The target is a tetratricopeptide repeat protein from Bacteroidota: MNTPPTRLQQLLAFYDADPNDAFTIYALATEYRAQEPEKAWGYYEKLLAEHPDYVGTYYHAGKLLEQFDKKNEAEKVYRTGLVVARKAGQQHAASELMQALNACLGLDYEDD

The starting binder is a nanobody (VHH) of 122 residues: QVQLQESGGGLVQAGGSLRLSCAVSGSWGLVYRMGWYRQAPGKQREFVASINSGGRAGYRDSVKGRFTISRDNAKNTVYLQMNSLKPEDTAVYYCNAFSPSPRNPGDFDFYWGQGTQVTVSS

Predicted starting complex, target first:
């Protein structure tokens, strides 16, 4: 008769029971990203404010801000993410953030 | 690569207590959050309680103060202590786990046990 709850229903239940869990907030942002980007932004914003050491946030938050035509805000997010990723020793994340920052700034012309 | 097995269900009189266990096999260290859901006949499966890797618990309002979720890292087991049981608590109880996906980076997986029956008689 009854099926398991959807992924979103399960995430929302976990979130309602513990709204400060960084991974649950990140998973909600991921779940909303394609179809409801403004809702996804709300969860990334919460991560940036309350879990600034959660490295996974910065790339996706920056890309979403560019999608909203907010390049100045995207730049700030990428720069902050670079500092956080390097401090955490996460070289792969730092490389991806540097590439995203350079693309956001249009710096590929002057770097030779 | 997480498998969950519930146990500890049974028949109990209203006002009684029961402790459910959820044994986890496979990659215990990958599990970020464990929880309990329940499903009464003719109803949708509903959230009961969850606990994260750091021990922070959350509960459905109707069970707060009566149910306690806990974990034992040495036994790779999550427990649900159910006190002051009511006939309304009668359901199949399912253990649930939430972890990052090993196959799809940036995604996540949910795992379910097969359930254990709890019946609370008046």
């Amino acid at each position: 008769m009854n099926t398991p709850p959807t992924r979103l229903q399960q995430l929302l239940a976990f979130y309602d029971a513990d709204p400060n869990d960084a991974f649950t907030i990140y998973a909600l942002a991921t779940e909303y990203r394609a179809q409801e980007p403004e809702k996804a932004w709300g969860y990334y914003e919460k991560l940036l404010a309350e879990h600034p050491d959660y490295v996974g946030t910065y790339y996706h938050a920056g890309k979403l801000l560019e999608q909203f035509d907010k390049k100045n805000e995207a730049e700030k997010v990428y720069r902050t993410g670079l500092v956080v990723a390097r401090k955490a020793g996460q070289q792969h994340a730092a490389s991806e953030l540097m590439q995203a920052l350079n693309a956001c700034l249009g710096l590929d012309y002057e770097d030779d | 690569q997480v498998q969950l097995q519930e146990s500890g269900g049974g028949l109990v009189q209203a006002g009684g207590s029961l402790r459910l266990s959820c044994a986890v096999s496979g990659s215990w260290g990958l599990v970020y959050r464990m929880g309990w859901y329940r499903q009464a006949p003719g109803k949708q499966r509903e959230f009961v309680a969850s606990i994260n890797s750091g021990g922070r618990a959350g509960y459905r309002d109707s069970v707060k103060g009566r149910f306690t979720i806990s974990r034992d890292n040495a036994k790779n087991t999550v427990y649900l202590q159910m006190n002051s049981l009511k006939p309304e608590d009668t359901a199949v109880y399912y253990c649930n786990a939430f972890s990052p996906s090993p196959r799809n980076p940036g995604d996540f997986d949910f795992y379910w046990g097969q359930g254990t029956q709890v019946t609370v008689s008046s």

The site lies on the target's N-terminal helices and their adjoining loops. Target Leu11, Phe14, Phe23 and Ala27 form a hydrophobic patch, with Pro5, Arg7 and Gln10 toward one edge and the acidic Asp18 and Asp21 toward another. The nanobody meets it with both its CDR loops and its framework. Residues are numbered sequentially along each chain, not by an antibody scheme. Every structure and binding outcome described here is computed rather than measured.

Does F98Q compromise binding relative to the starting design? Yes, predicted binding is far worse. In CDR3, binder Phe98 lies against target Leu11, Phe14, Phe23 and Ala27, and with glutamine there the nanobody cannot be placed reliably on the target. The starting design probably depends on this ring to hold it on the hydrophobic patch, and it remains the current lead.

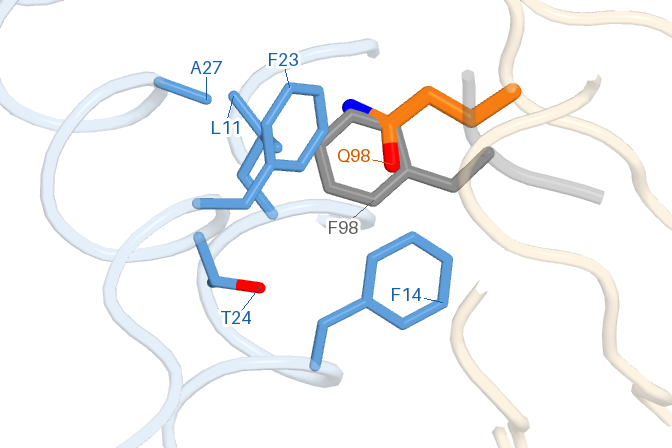
F98Q near target Leu11, Phe14, Phe23 and Ala27, with the old side chain gray, the new one orange and target residues blue. The close-ups each come from a single predicted structure, whose polar contacts are dashed; the text follows the consensus of the predictions, so the two can differ.

What is the verdict on A57T? Neutral, by prediction. This CDR2 position only grazes target Ala17, whether it holds alanine or threonine, so the added hydroxyl seems to have little to work with. The mutation is not kept.

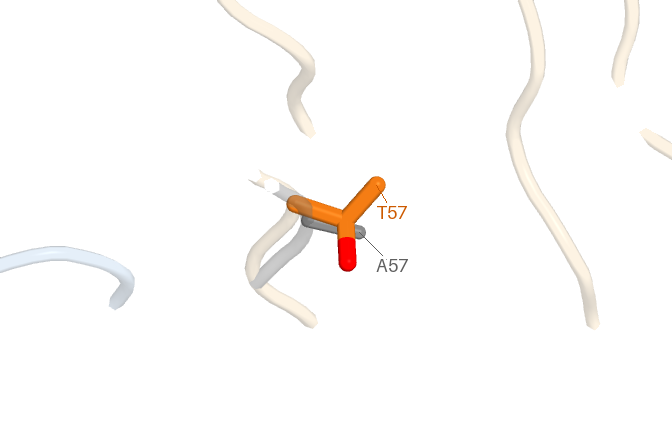
A57T, with no target residue near enough to draw.

Is binding tighter or looser after Y32V/R56H? Neither, really, in the model. In CDR1, valine rests against target Phe23 as the tyrosine does. In CDR2, histidine replaces the arginine's packing and salt bridge at target Asp18 with a hydrogen bond, and binder Trp112 picks up contact with target Pro4. Both mutated positions keep their partners, which may be why little changes. Neither mutation is carried forward.

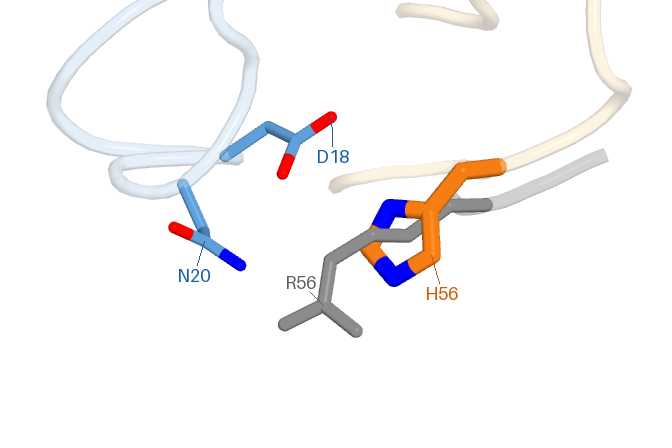
R56H beside target Asp18 and Asn20.

Does R56L weaken binding compared with the current lead? Yes, it is predicted to. Binder Arg56 forms a salt bridge with target Asp18, whereas the leucine variant yields no dependable model of the complex. Leucine offers a carboxylate neither charge nor a hydrogen bond. Together with the histidine of the previous round, this suggests that the position needs a polar partner for Asp18. Arg56 stays.

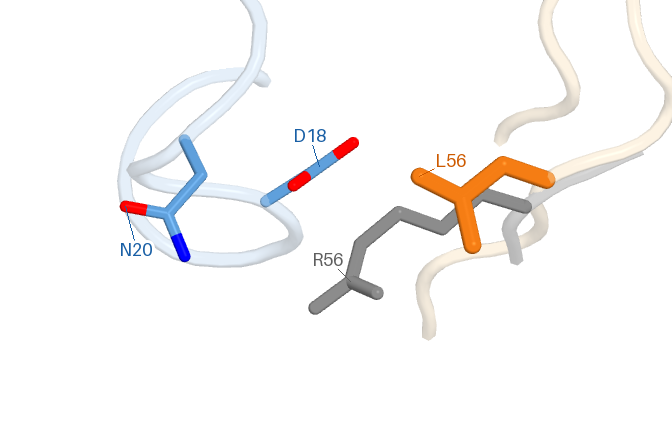
R56L beside target Asp18 and Asn20.

What is the verdict on P100R/G106Y? Beneficial for predicted binding, and this CDR3 double mutant becomes the current lead. Binder Gly106 only brushes target Tyr26 and Thr30, but Tyr106 settles against target Tyr26, Tyr54 and Gly56 and hydrogen-bonds to Gln90. Binder Arg100 keeps the proline's contact with target Phe23, while the salt bridge from binder Asp107 to target Arg7 disappears. The new aromatic surface is a plausible source of the gain, although the round does not separate the two mutations.

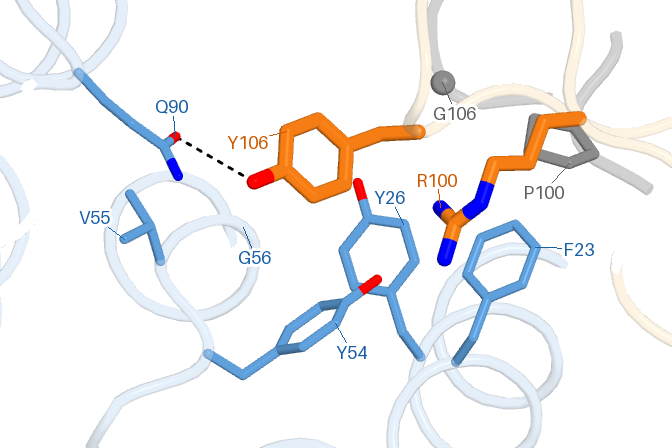
G106Y and P100R with target Phe23, Tyr26, Tyr54, Gly56 and Gln90.

Tighter or looser after N52L/Y106D? Looser, as computed, so both are dropped. Binder Asp106 still touches target Tyr26 but gives up Tyr54, Gly56 and the hydrogen bond to Gln90. In CDR2, Leu52 presses on target Asp21, which the asparagine hardly reaches, and binder Arg33 exchanges packing on target Asp18 for a hydrogen bond to Thr24. A short, charged side chain seems a poor substitute for a ring among target tyrosines, though the leucine may share the blame.

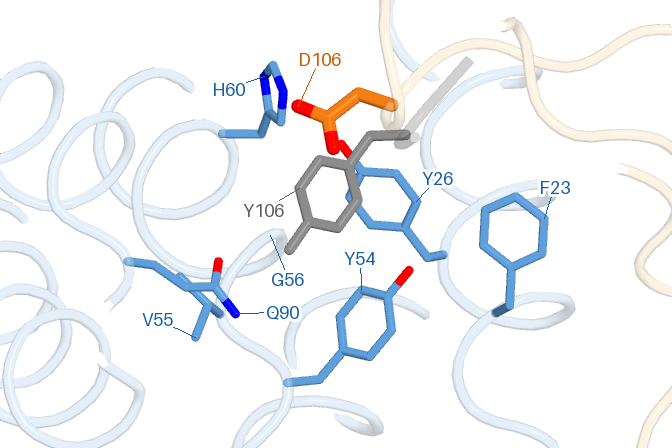
Y106D with target Tyr26, Tyr54, Gly56 and Gln90.

Does F98Q compromise binding when made on the current lead, with its Arg100 and Tyr106? No, it is a predicted improvement, and it is carried forward. Binder Gln98 retains only target Phe23 among the ring's partners, leaving Leu11, Phe14 and Ala27. Binder Tyr106 gains a hydrogen bond to the backbone of target Gly56. Meanwhile binder Arg33 no longer lies against target Asp18, and binder Phe108 loses target Thr30 and Glu31.

These contacts, mostly losses, do not readily explain the gain. One possibility is that CDR3, now also anchored through Tyr106, can spare the phenylalanine and settle a little differently. The same mutation is very damaging in the starting design, so its effect depends on the rest of the loop.

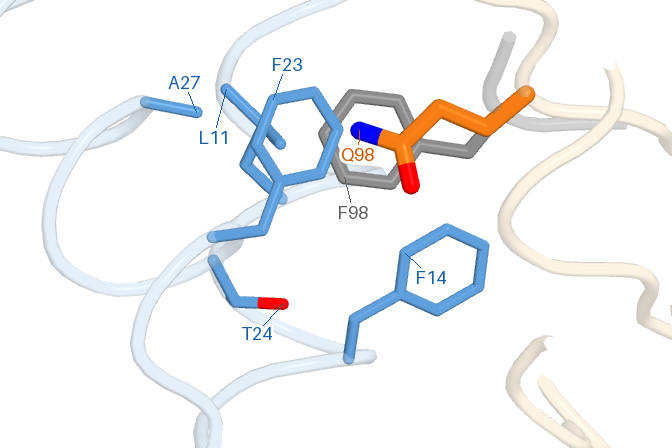
F98Q among target Leu11, Phe14, Phe23, Thr24 and Ala27.

And the verdict on N52I/S99V? Beneficial in the model, and both mutations join the current lead. Binder Asn52, which by now hydrogen-bonds to target Asp21, becomes an isoleucine that merely skims it. Position 99 in CDR3 has no lasting target contact before or after. Elsewhere, binder Arg33 loses its salt bridge to target Asp18 and gains a hydrogen bond to Thr24, and framework Tyr37 comes to rest on target Phe14. The benefit may be indirect, with the beta-branched side chains shaping their loops, but neither can be credited alone.

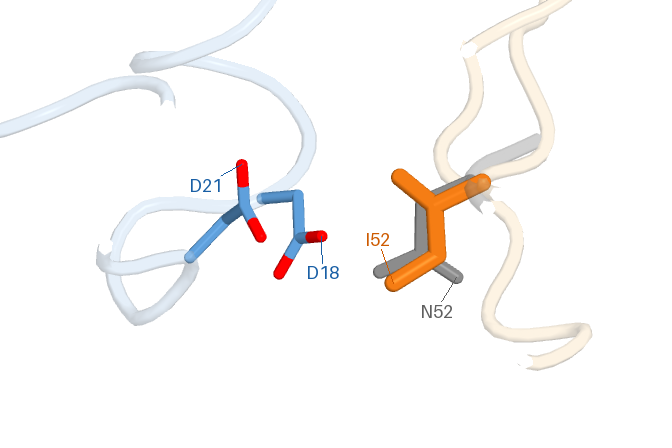
N52I near target Asp18 and Asp21.

Does P102A make binding tighter or looser? Neither, according to the prediction. Proline and alanine at this CDR3 position both lack a consistent target contact, and the loop apparently does not need the proline's rigidity. The current lead is unchanged.

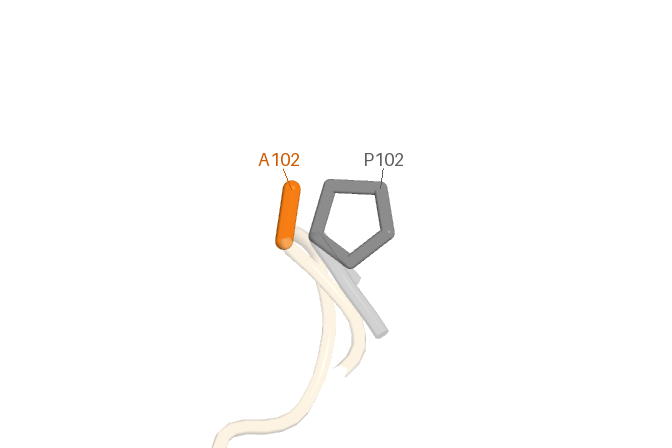
P102A, with no target residue within drawing range.

Does S53N/R103T cost the current lead any binding? No, the two designs are predicted to be about equal. Binder positions 53 in CDR2 and 103 in CDR3 have no regular partner on the target in either version, which fits the lack of effect. The pair is set aside.

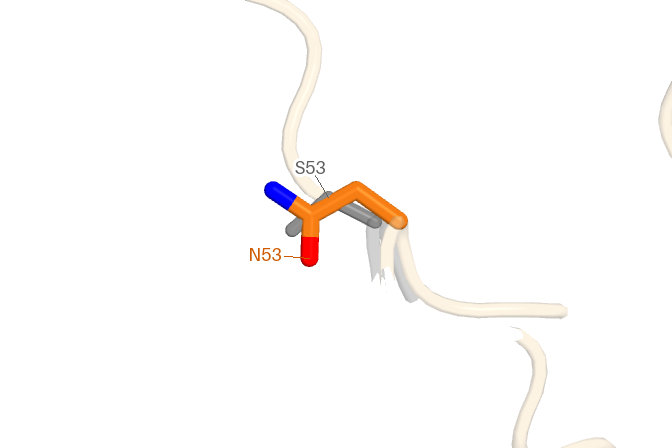
S53N, with no target residue close enough to show.

What is the verdict on G29S/S53N? Neutral for modelled binding. Ser29 in CDR1 and Asn53 in CDR2 form no persistent target contact, nor do the residues they replace. Neither mutation is adopted.

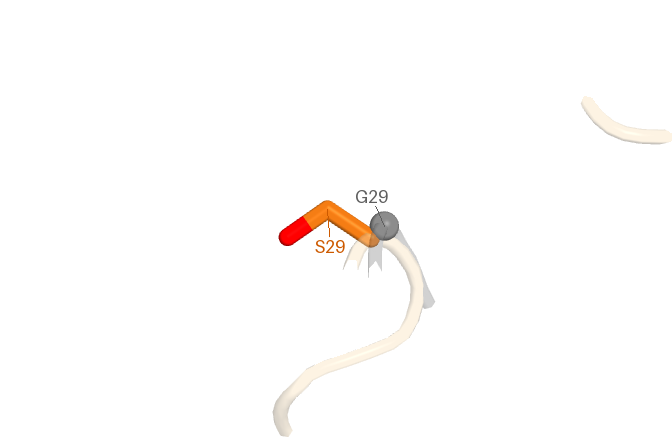
G29S, with no target residue near enough to appear.

Tighter or looser binding after G54T/D109T? Much the same, as computed. Position 54 in CDR2 does not engage the target either way, and in CDR3 the threonine gives up Asp109's glancing contact with target Arg7. Binder Phe110 also loses its contact with target Leu11, at no evident net cost. The current lead stands.

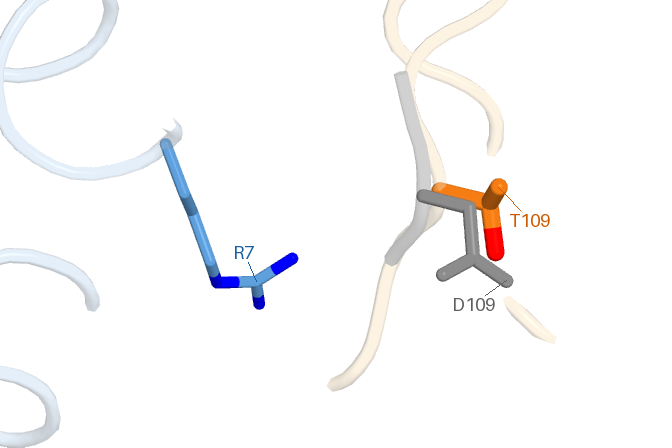
D109T near target Arg7.

Does G58Y/F110E compromise binding relative to the current lead? Yes, the predicted loss is large. In CDR3, Phe110 nestles against target Arg7, Gln10, Leu11 and Phe14, whereas Glu110 offers only a hydrogen bond to Gln10. In CDR2, Tyr58 covers target Ala17 and Asp18 and hydrogen-bonds to the latter, where glycine scarcely meets Ala17. Binder Tyr37 shifts from target Phe14 to Gln10, binder Phe47 loses target Ala13 and Ala17, and binder Tyr106 adds target Val55.

Putting a carboxylate against the hydrophobic patch is probably costly. The bulky Tyr58 could also be displacing the framework, however, so the cause is not isolated. Both mutations are rejected.

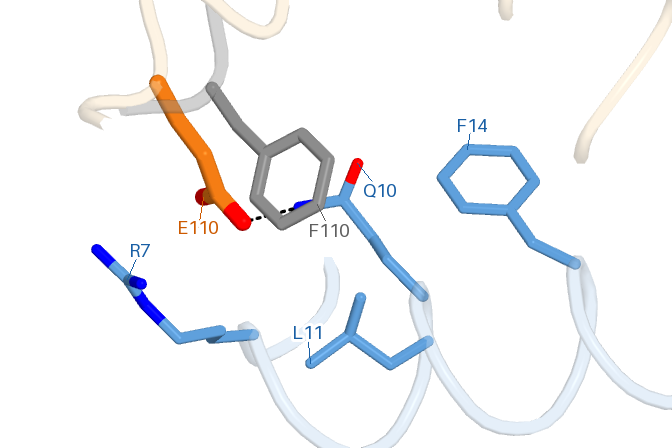
F110E with target Arg7, Gln10, Leu11 and Phe14.

What is the verdict on R33M? Strongly detrimental to predicted binding. In CDR1, Arg33 leans on target Phe14, forms a salt bridge with Asp21 and hydrogen-bonds to Thr24. Methionine preserves the Phe14 contact but neither polar interaction. Since this is the only mutation, the loss belongs to position 33, and it most likely reflects the missing charged, hydrogen-bonding tip. Arg33 is retained.

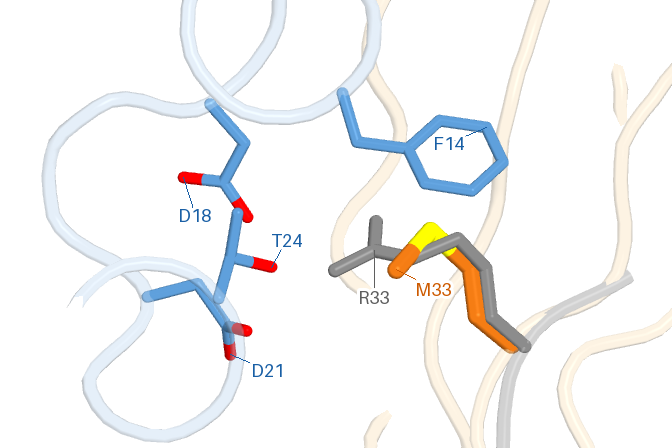
R33M with target Phe14, Asp18, Asp21 and Thr24.

Is binding tighter or looser with D109T alone? Neither, really, in the prediction. The faint contact between binder Asp109 and target Arg7 again disappears. Opposite charges that hardly meet seem to contribute little, and the current lead stays as it is.

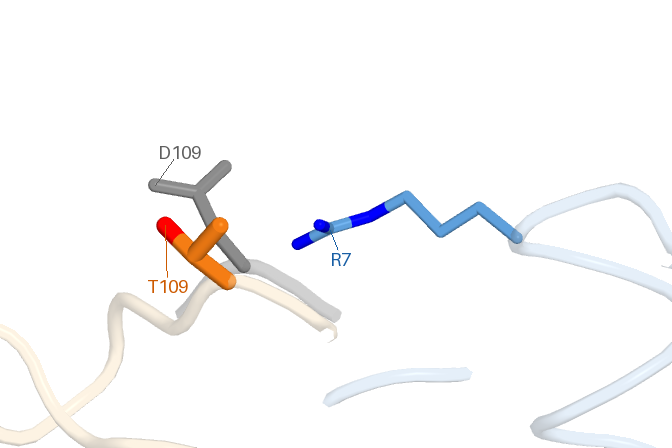
The single mutation D109T beside target Arg7.

Does R33L/I52K impair binding compared with the current lead? Yes, modelled binding is far poorer. Like methionine, binder Leu33 keeps target Phe14 but loses Asp21 and Thr24. Binder Lys52 forms salt bridges with target Asp18 and Asp21, where isoleucine has only a marginal contact, and binder Asp107 regains its bridge to target Arg7. These new charge pairs do not rescue the design, which suggests that a nearby positive charge cannot replace the particular geometry of Arg33. The pair is discarded.

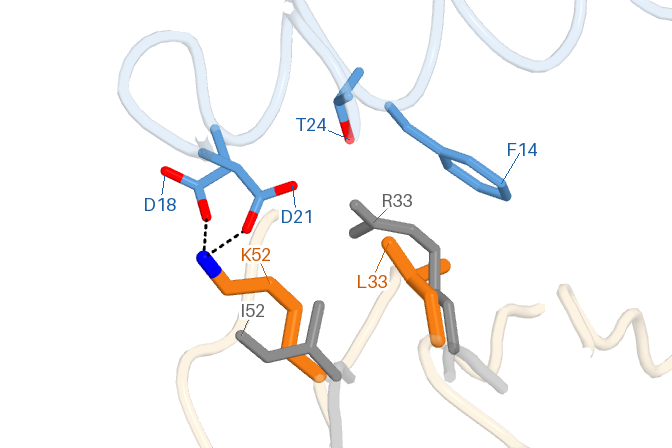
R33L and I52K with target Phe14, Asp18, Asp21 and Thr24.

What is the verdict on R33M/Y106M? Highly detrimental, by prediction, and neither is kept. Binder Met33 again holds only target Phe14. Binder Met106 still lies on target Tyr26 and Tyr54 but loses both packing and the backbone hydrogen bond at Gly56. Because R33M alone already causes a large drop, this round says little about the cost of methionine at 106.

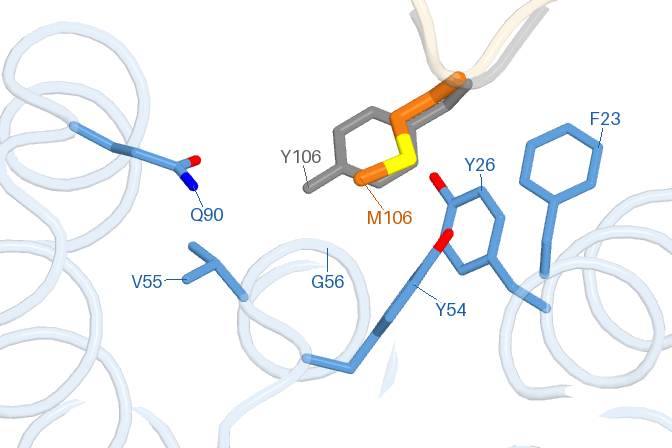
Y106M with target Tyr26, Tyr54, Gly56 and Gln90.

The best design overall carries N52I/F98Q/S99V/P100R/G106Y. Its interface is modelled with confidence, and it is predicted to bind far better than the starting nanobody. Its sequence is: QVQLQESGGGLVQAGGSLRLSCAVSGSWGLVYRMGWYRQAPGKQREFVASIISGGRAGYRDSVKGRFTISRDNAKNTVYLQMNSLKPEDTAVYYCNAQVRSPRNPYDFDFYWGQGTQVTVSS

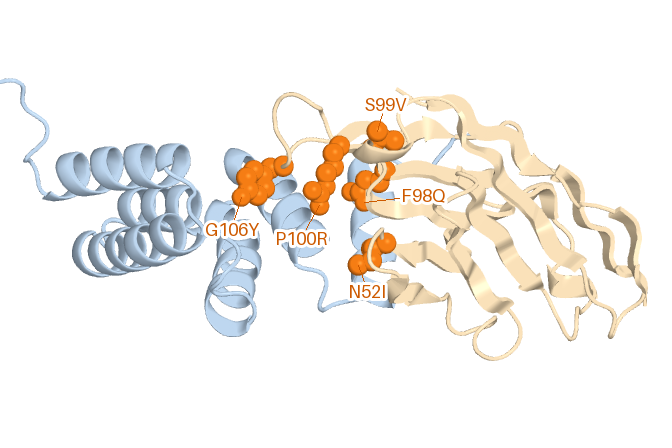
The whole final complex, with the target pale blue, the binder pale orange and the side chains that differ from the start as orange spheres.

Against this target, the predictions favor aromatic cover for the hydrophobic patch and well-placed polar groups around it. Binder Phe108 and Phe110 together cover target Arg7, Leu11, Phe14, Phe23 and Ala27, while binder Tyr32, Gln98 and Arg100 gather around target Phe23. Framework Tyr37, Arg45, Phe47 and Trp112 extend the interface along the target's N-terminal stretch and first helix, and binder Asn96 hydrogen-bonds to target Gln10. The favored designs also have tyrosine at 106, reaching target Tyr26, Tyr54 and Gly56. Glutamine is preferred at 98 with Arg100 and Tyr106 in place, but phenylalanine is much preferred without them. Ile52 and Val99 help as a pair, despite little direct contact.

At the acidic edge, the predictions favor arginine at binder position 33, engaging target Phe14, Asp21 and Thr24 at once, and a side chain at 56 that can form a salt bridge or hydrogen bond with target Asp18. They argue against purely hydrophobic replacements at either position, even with a lysine added near 33. Acidic side chains at binder positions 106 and 110 also look best avoided, although that evidence comes from paired mutations.